Designing an antibody against RBM12

This site on human RNA-binding protein 12 (RBM12) poses a mixed chemical problem. Its strands and loops place flexible, positively charged lysines and arginine beside exposed aromatic rings and polar amides, and a binder must accommodate them side by side.

Target sequence: FCVYLKGLPFEAENKHVIDFFKKLDIVEDSIYIAYGPNGKATGEGFVEFRNEADYKAALCRHKQYMGNRFIQVHPITK

Starting antibody variable domains: VH: QVQLVQSGAEVKKPGASVKVSCKASGYTFTSYYMNWVRQAPRQGLEWMGQIQPSEGETLYAQKFKDRVTMTRDTSTSTVYMELSSLRSEDTAVYYCARSGSDQGDWYFDYWGQGTLVTVSS VL: DIVMTQTPLSLSVTPGQPASISCRSSESLLYFDDETYFYWYLHKPGQPPQLLIYLGSNRASGVPDRFSGSGSGTDFTLKISRVEAEDVGVYYCMQSITVPYTFGGGTKVEIK

Here is the predicted structure of the unmutated complex.
Amino acid sequence: FCVYLKGLPFEAENKHVIDFFKKLDIVEDSIYIAYGPNGKATGEGFVEFRNEADYKAALCRHKQYMGNRFIQVHPITK
Amino acid sequence: QVQLVQSGAEVKKPGASVKVSCKASGYTFTSYYMNWVRQAPRQGLEWMGQIQPSEGETLYAQKFKDRVTMTRDTSTSTVYMELSSLRSEDTAVYYCARSGSDQGDWYFDYWGQGTLVTVSS
Amino acid sequence: DIVMTQTPLSLSVTPGQPASISCRSSESLLYFDDETYFYWYLHKPGQPPQLLIYLGSNRASGVPDRFSGSGSGTDFTLKISRVEAEDVGVYYCMQSITVPYTFGGGTKVEIK
């Protein structure tokens, strides 16, 4: 139960992903944030959920704000 | 049909608080964000913040963060905006405005009629 | 905060003539999904603001086709092909790509 993240802020860290998906049961060790050569997030990421209910709830947070910028949450197939 | 009906005009003294209500009908209340936008006399529009009614999550403009509280009552489909430590420059018409649901579309498609809050000595 | 700058501050227009309002943002409003998070509202006297244009160029429901929005990135224009008496009021641009949402200072449209 994995989602693909786009539009992450430059300063995005795992704690921001955890807060964005608060009240959902995320696999914290699965959080991946792509970083550029300057150490800033490039806008892409990945996170896994422990159950289908929380995965579906995560997809409903599409275009909700992380900090002052909204992000995209997309389904992913492995 | 969507309706947003706000509480009546208020007159307050500096240092007081005001709580304005916005009752929603004609749509699924918990599926849309509610925003508060104000307009002072001879001024433009100013966004104050938003609330997600299902969970009560709020996001405030930094300018108002220490003085504004937004709450909701899902049983009455009503949101509230409370502004504390009022000053004369808080004299304005306060609007509630509905935004974004499944699409995350952050624009205001329906507005309440406005509530005039006057702050004077 | 993103600054939205409108010009002109006011317009006095002969009925039936075109009008054009400009809005410039201090940052690009184009998002990764190729959408532009830019809007026009009309605030008529005695009424709440109403949505005219959403996501750059789309007319809201019930808005006449004499209104058109254009532009991208940081420069946006609202055109009224033939101004009518019911079009008087203050026009505001807005962005929602970044919190806080910010409005332009407004353009007052009057009939000559």
């Amino acid at each position: 139960f994995c989602v693909y993240l786009k539009g992450l802020p430059f300063e995005a860290e795992n704690k921001h992903v955890i807060d964005f998906f608060k009240k959902l049961d995320i696999v914290e060790d699965s959080i991946y944030i792509a970083y550029g050569p300057n150490g800033k997030a490039t806008g892409e990421g990945f996170v896994e959920f422990r159950n289908e209910a929380d995965y579906k709830a995560a997809l409903c947070r599409h275009k909700q704000y992380m900090g002052n910028r909204f992000i995209q949450v997309h389904p992913i197939t492995k | 049909q969507v309706q947003l009906v706000q509480s009546g005009a208020e007159v307050k003294k500096p240092g007081a608080s005001v709580k304005v209500s916005c009752k929603a009908s004609g749509y699924t209340f918990t599926s849309y964000y509610m925003n508060w936008v104000r307009q002072a006399p001879r001024q433009g529009l100013e966004w104050m913040g938003q609330i997600q009614p299902s969970e009560g999550e709020t996001l405030y403009a930094q300018k108002f963060k220490d003085r504004v509280t937004m709450t909701r009552d899902t049983s009455t489909s009503t949101v509230y905006m409370e502004l504390s430590s009022l000053r004369s420059e808080d004299t304005a018409v306060y609007y509630c405005a509905r935004s974004g649901s499944d699409q995350g579309d952050w624009y205001f498609d329906y507005w309440g009629q406005g509530t005039l809050v006057t702050v004077s000595s | 905060d993103i600054v939205m700058t409108q010009t002109p501050l006011s317009l006095s227009v002969t009925p039936g003539q075109p009008a054009s309002i400009s809005c410039r943002s201090s940052e690009s409003l184009l998002y990764f999904d190729d959408e532009t998070y830019f809007y026009w509202y009309l605030h008529k006297p005695g009424q709440p603001p109403q949505l005219l244009i959403y996501l750059g160029s789309n007319r809201a429901s019930g808005v006449p086709d004499r209104f058109s929005g254009s532009g991208s990135g940081t420069d946006f224009t609202l055109k009224i092909s033939r101004v009518e008496a019911e079009d008087v009021g203050v026009y505001y641009c807005m962005q929602s790509i970044t919190v806080p949402y910010t409005f332009g200072g407004g353009t007052k449209v009057e009939i000559k």

Numbering is sequential along each chain. All structures and outcomes here are computed, and no binding was measured. Each variant is compared with the parent, the best design so far.

1. Light-chain Tyr37 hydrogen-bonds to target Lys63 and rests against Phe70. What does Tyr37 to Met do? Prediction: The modelled interface is about as good as before, and the parent stays. The variant cannot be placed reliably on the target, so contacts do not explain the result.

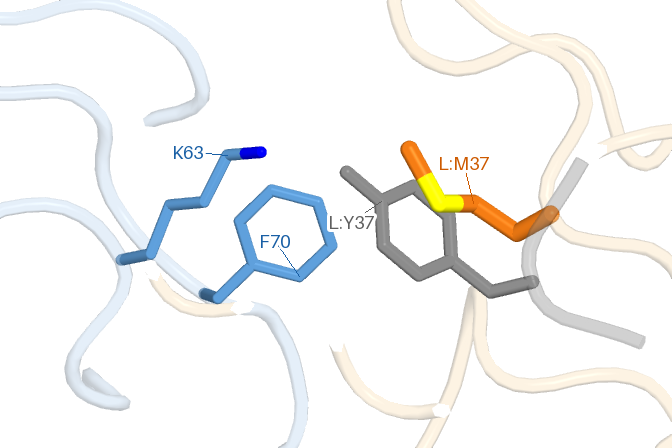
Light-chain Tyr37 to Met, with the old side chain gray, the new one orange, and target Lys63 and Phe70 blue. These views use one predicted model apiece and draw its polar contacts as dashes; the description keeps to bonds found in a majority of the models.

2. Light-chain Phe32 lies against target Gly7. How does Phe32 to His fare? Prediction: The modelled interface deteriorates, and the edit is dropped. A more polar ring may suit this spot poorly, but the binding geometry is too uncertain to tell.

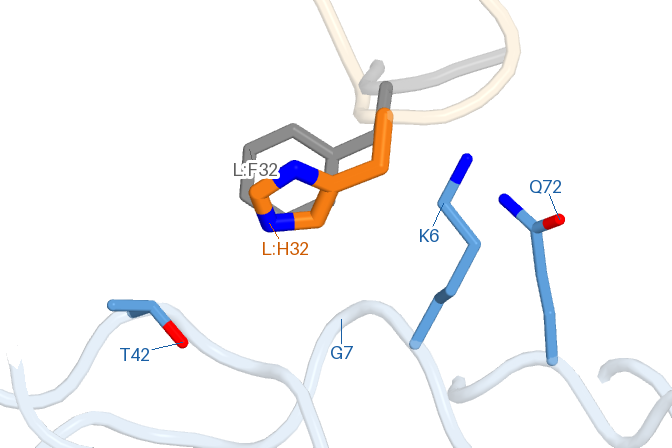
Light-chain Phe32 to His, near target Lys6, Gly7, Thr42 and Gln72.

3. What about light-chain Phe32 to Thr, at the same contact with target Gly7? Prediction: The modelled interface improves, and this variant becomes the parent. Thr32 hydrogen-bonds to target Gln72 and, through its backbone, to Lys6. A small hydroxyl-bearing residue probably fits this polar patch better than either ring. Elsewhere, light-chain Thr98 gains a hydrogen bond to the target Asn68 backbone, while some other contacts lapse.

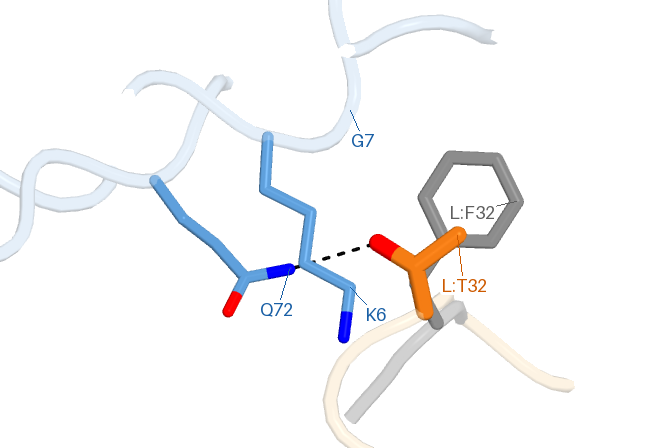
Light-chain Phe32 to Thr, near target Lys6, Gly7 and Gln72.

4. Light-chain Thr98 now hydrogen-bonds to the backbone of target Asn68. What follows from Thr98 to Gln? Prediction: The modelled interface holds level, so the parent is kept. Gln98 lies along target Arg69 and hydrogen-bonds to it, and light-chain Glu27 gains a salt bridge to that arginine. These gains seem only to offset the lost bond.

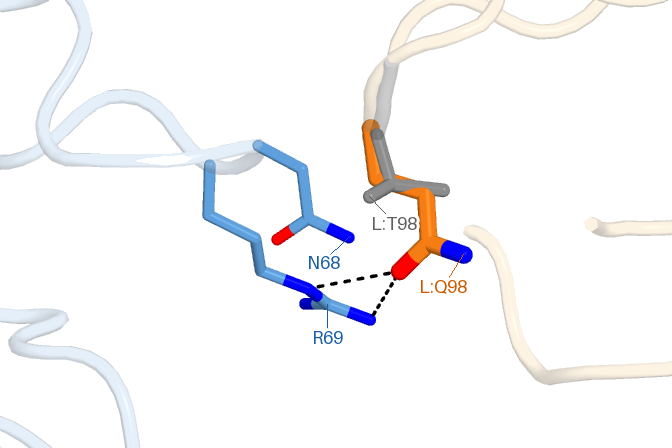
Light-chain Thr98 to Gln, beside target Asn68 and Arg69.

5. Light-chain Val99 nestles against target Tyr65 and Asn68, with a backbone-to-backbone hydrogen bond to the latter. What does Val99 to Ser bring? Prediction: The modelled interface deteriorates sharply, and valine stays. No dependable arrangement of the complex emerges. Serine may be too small and polar to cover the target's tyrosine ring.

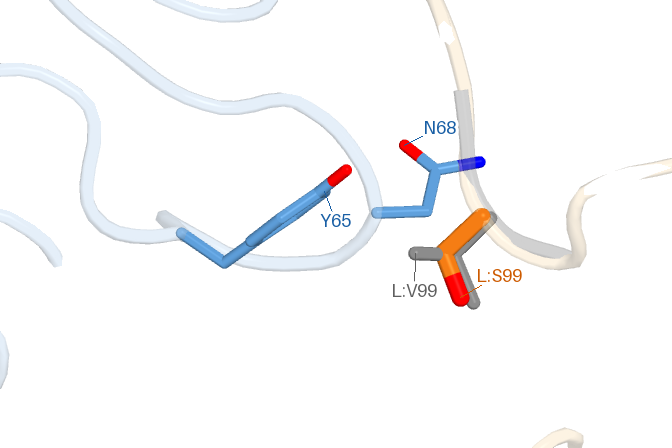
Light-chain Val99 to Ser, beside target Tyr65 and Asn68.

6. How does light-chain Thr98 to Asp compare, replacing the threonine bonded to target Asn68? Prediction: There is little net change in the modelled interface, and the parent stands. Asp98 only grazes target Asn68 and Arg69, and is probably too short to pair well with the arginine. Light-chain Tyr31 picks up contact with Arg69, while light-chain Val99 loses its backbone bond to Asn68.

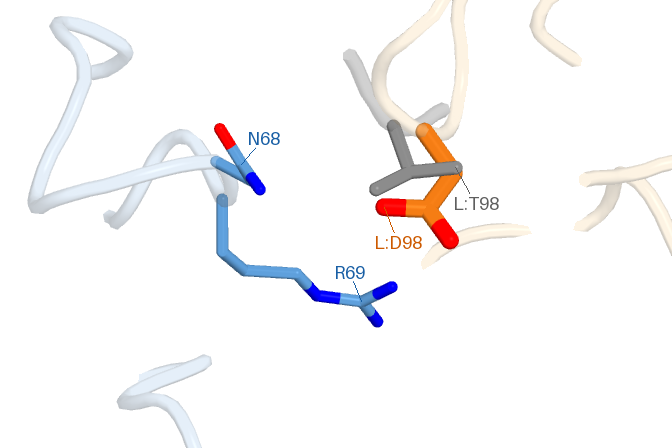
Light-chain Thr98 to Asp, beside target Asn68 and Arg69.

7. And light-chain Thr98 to Glu, again replacing the partner of the target Asn68 backbone? Prediction: The modelled interface improves, and the edit is carried forward. Glu98 lies against target Arg69 and forms a salt bridge with it. Reach and charge both appear necessary, since glutamine offers only the first and aspartate only the second.

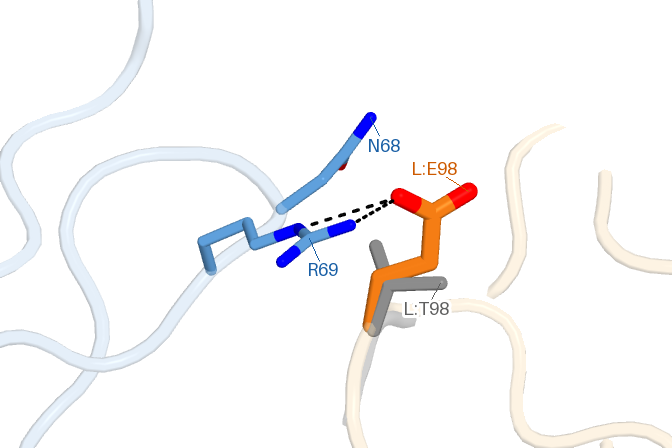
Light-chain Thr98 to Glu, beside target Asn68 and Arg69.

8. Heavy-chain Tyr33 hydrogen-bonds to target Gln64. What is the effect of Tyr33 to Thr? Prediction: Tyrosine stays, because the modelled interface deteriorates. Thr33 makes no lasting target contact, presumably for lack of reach. Heavy-chain Trp106 also loses its contact with target Tyr65 and its hydrogen bond to the Lys63 backbone, although it now leans on that lysine.

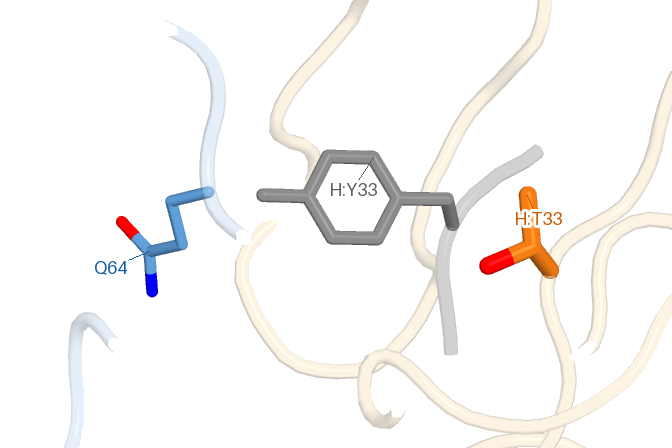
Heavy-chain Tyr33 to Thr, with target Gln64.

9. Heavy-chain Gln50 just brushes target Tyr65, while light-chain Val99 contacts both Tyr65 and Asn68. What happens with Gln50 to Met and Val99 to Leu together? Prediction: The modelled interface improves, and both edits enter the parent. Met50 settles against target Tyr65, Leu99 keeps valine's contacts and backbone bond, and light-chain Tyr31 reaches target Gly7. Fuller nonpolar cover of Tyr65 is a likely reason, though neither edit can be credited alone.

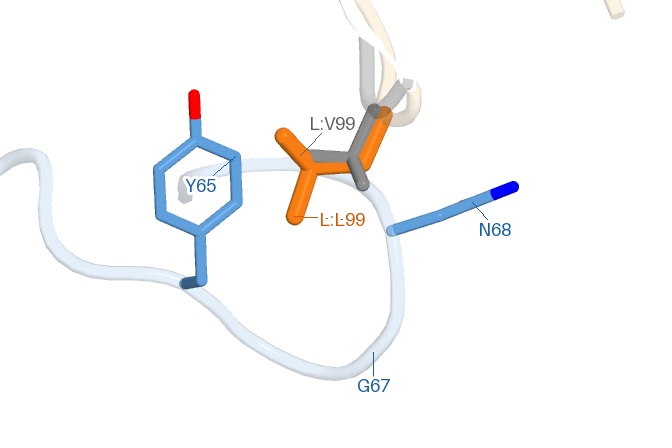
Light-chain Val99 to Leu, near target Tyr65, Gly67 and Asn68.

10. Light-chain Asp33 sits against target Lys63 in a salt bridge. How does Asp33 to Leu fare? Prediction: The modelled interface deteriorates greatly, and the parent is retained. Leu33 finds no stable partner, and light-chain Thr32 loses its backbone bond to target Lys6. Light-chain Glu35 pairs with Lys63 instead, but apparently cannot stand in for the acid at position 33.

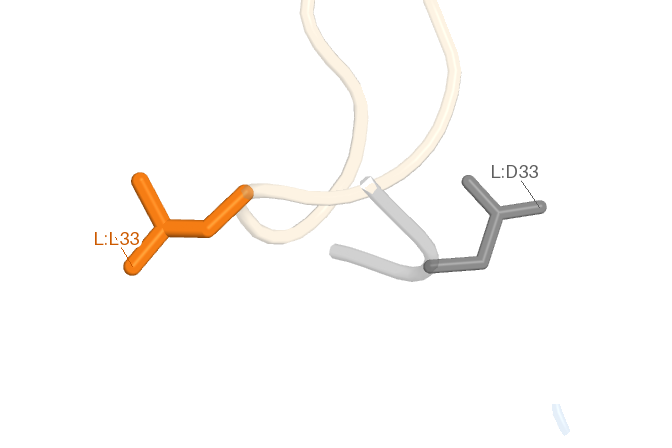
Light-chain Asp33 to Leu, with the old binder laid onto the new pose.

11. Light-chain Ser96 makes only glancing contact with target Tyr65 and Phe70. What does Ser96 to Arg do? Prediction: A large deterioration of the modelled interface leaves the parent in place. The complex is too uncertain to read contacts from. Arginine may crowd the site or be repelled by the target's positive charges.

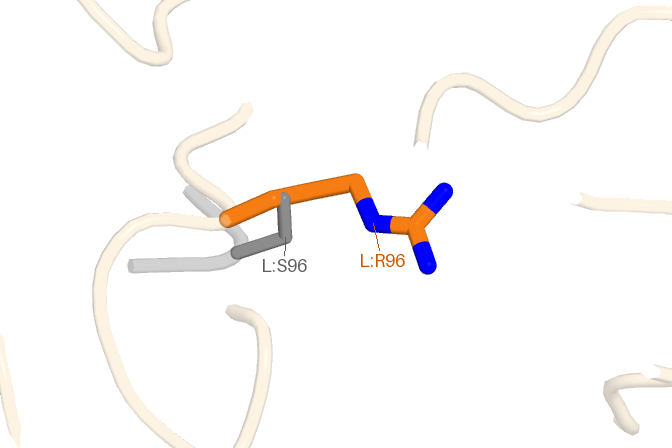
Close-up of light-chain Ser96 to Arg.

12. Heavy-chain Met50 rests on target Tyr65. What comes of Met50 to Ile? Prediction: The modelled interface deteriorates, so methionine is kept. Ile50 has no consistent target contact, and heavy-chain Trp106 comes away from target Gln64. Nonpolar character alone seems insufficient, as the shorter, branched isoleucine probably cannot reach the ring.

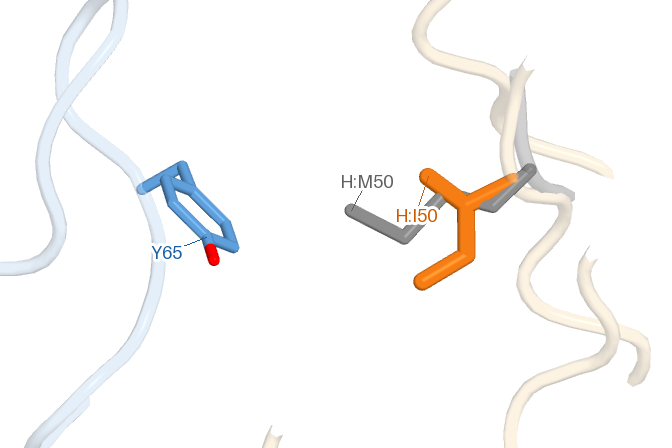
Heavy-chain Met50 to Ile, with target Tyr65.

13. Heavy-chain Met50 contacts target Tyr65, and light-chain Ser96 skims Tyr65 and Phe70. What if Met50 to Gln is combined with Ser96 to Glu? Prediction: The modelled interface deteriorates severely, and neither edit is kept. Gln50 loses steady contact and Glu96 scarcely meets target Phe70. The heavy chain's third binding loop gains new hydrogen bonds, but its Trp106 loses hold of target Lys63 and Gln64. Crowding at position 96 would fit the arginine result, although either edit could be responsible.

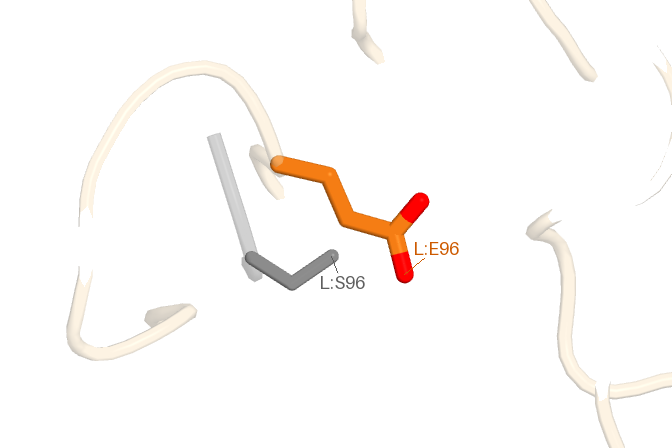
Close-up of light-chain Ser96 to Glu.

14. Light-chain Tyr31 touches target Gly7, Lys63, Phe70 and Gln72 and hydrogen-bonds to the Phe70 backbone, while light-chain Thr32 bonds to target Lys6 and Gln72. What do Tyr31 to Gln and Thr32 to Asn do together? Prediction: The modelled interface deteriorates steeply, and the parent remains. Gln31 only brushes target Phe70 and Gln72. Asn32 still touches Lys6 and bonds to Gln72, but lacks the backbone bond. Losing the broad ring is a plausible cause, though the edits are not tested separately.

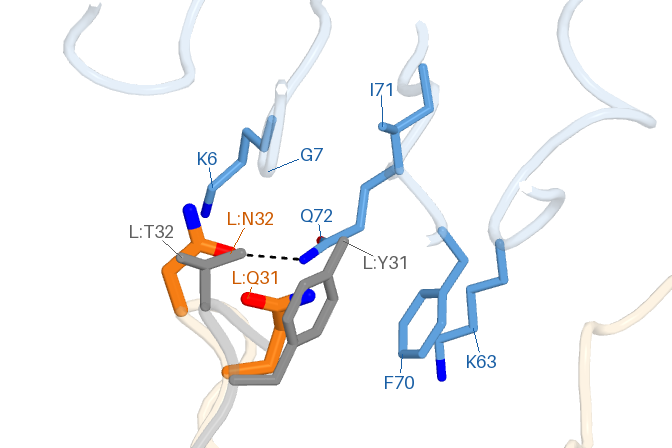
Light-chain Tyr31 to Gln and Thr32 to Asn, near target Lys6, Gly7, Lys63, Phe70 and Gln72.

The best design overall is variant 9, whose modelled interface is confidently placed and far better than the starting one. It carries heavy-chain Gln50 to Met and light-chain Phe32 to Thr, Thr98 to Glu and Val99 to Leu.

Final sequence: VH: QVQLVQSGAEVKKPGASVKVSCKASGYTFTSYYMNWVRQAPRQGLEWMGMIQPSEGETLYAQKFKDRVTMTRDTSTSTVYMELSSLRSEDTAVYYCARSGSDQGDWYFDYWGQGTLVTVSS VL: DIVMTQTPLSLSVTPGQPASISCRSSESLLYTDDETYFYWYLHKPGQPPQLLIYLGSNRASGVPDRFSGSGSGTDFTLKISRVEAEDVGVYYCMQSIELPYTFGGGTKVEIK

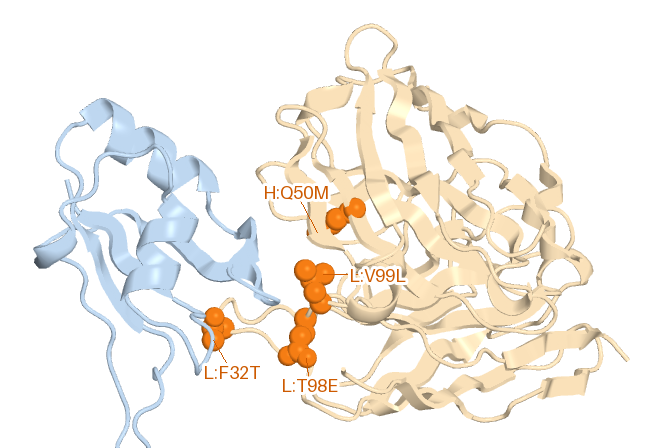
The final complex, with the target pale blue, the binder pale orange, and side chains that differ from the start as orange spheres.

For this target, the predictions favor aromatic and nonpolar cover over its exposed rings. Heavy-chain Trp106 spans target Tyr65 and Phe70. Heavy-chain Met50 and Leu59 and light-chain Leu99 and Tyr101 surround Tyr65. Light-chain Tyr31 and Tyr37 meet Phe70, though methionine is tolerated at 37.

Around that core, they favor acids that reach the target's positive charges: light-chain Asp33 for Lys63, light-chain Glu98 for Arg69, and heavy-chain Glu55 and Glu57 for Lys23 and Lys22. They also prefer a small hydrogen-bonding threonine to a ring at light-chain 32. They disfavor shortening heavy-chain Tyr33 or Met50, removing the charge at light-chain 33, placing a small polar residue at light-chain 99, and putting a long, charged side chain at light-chain 96.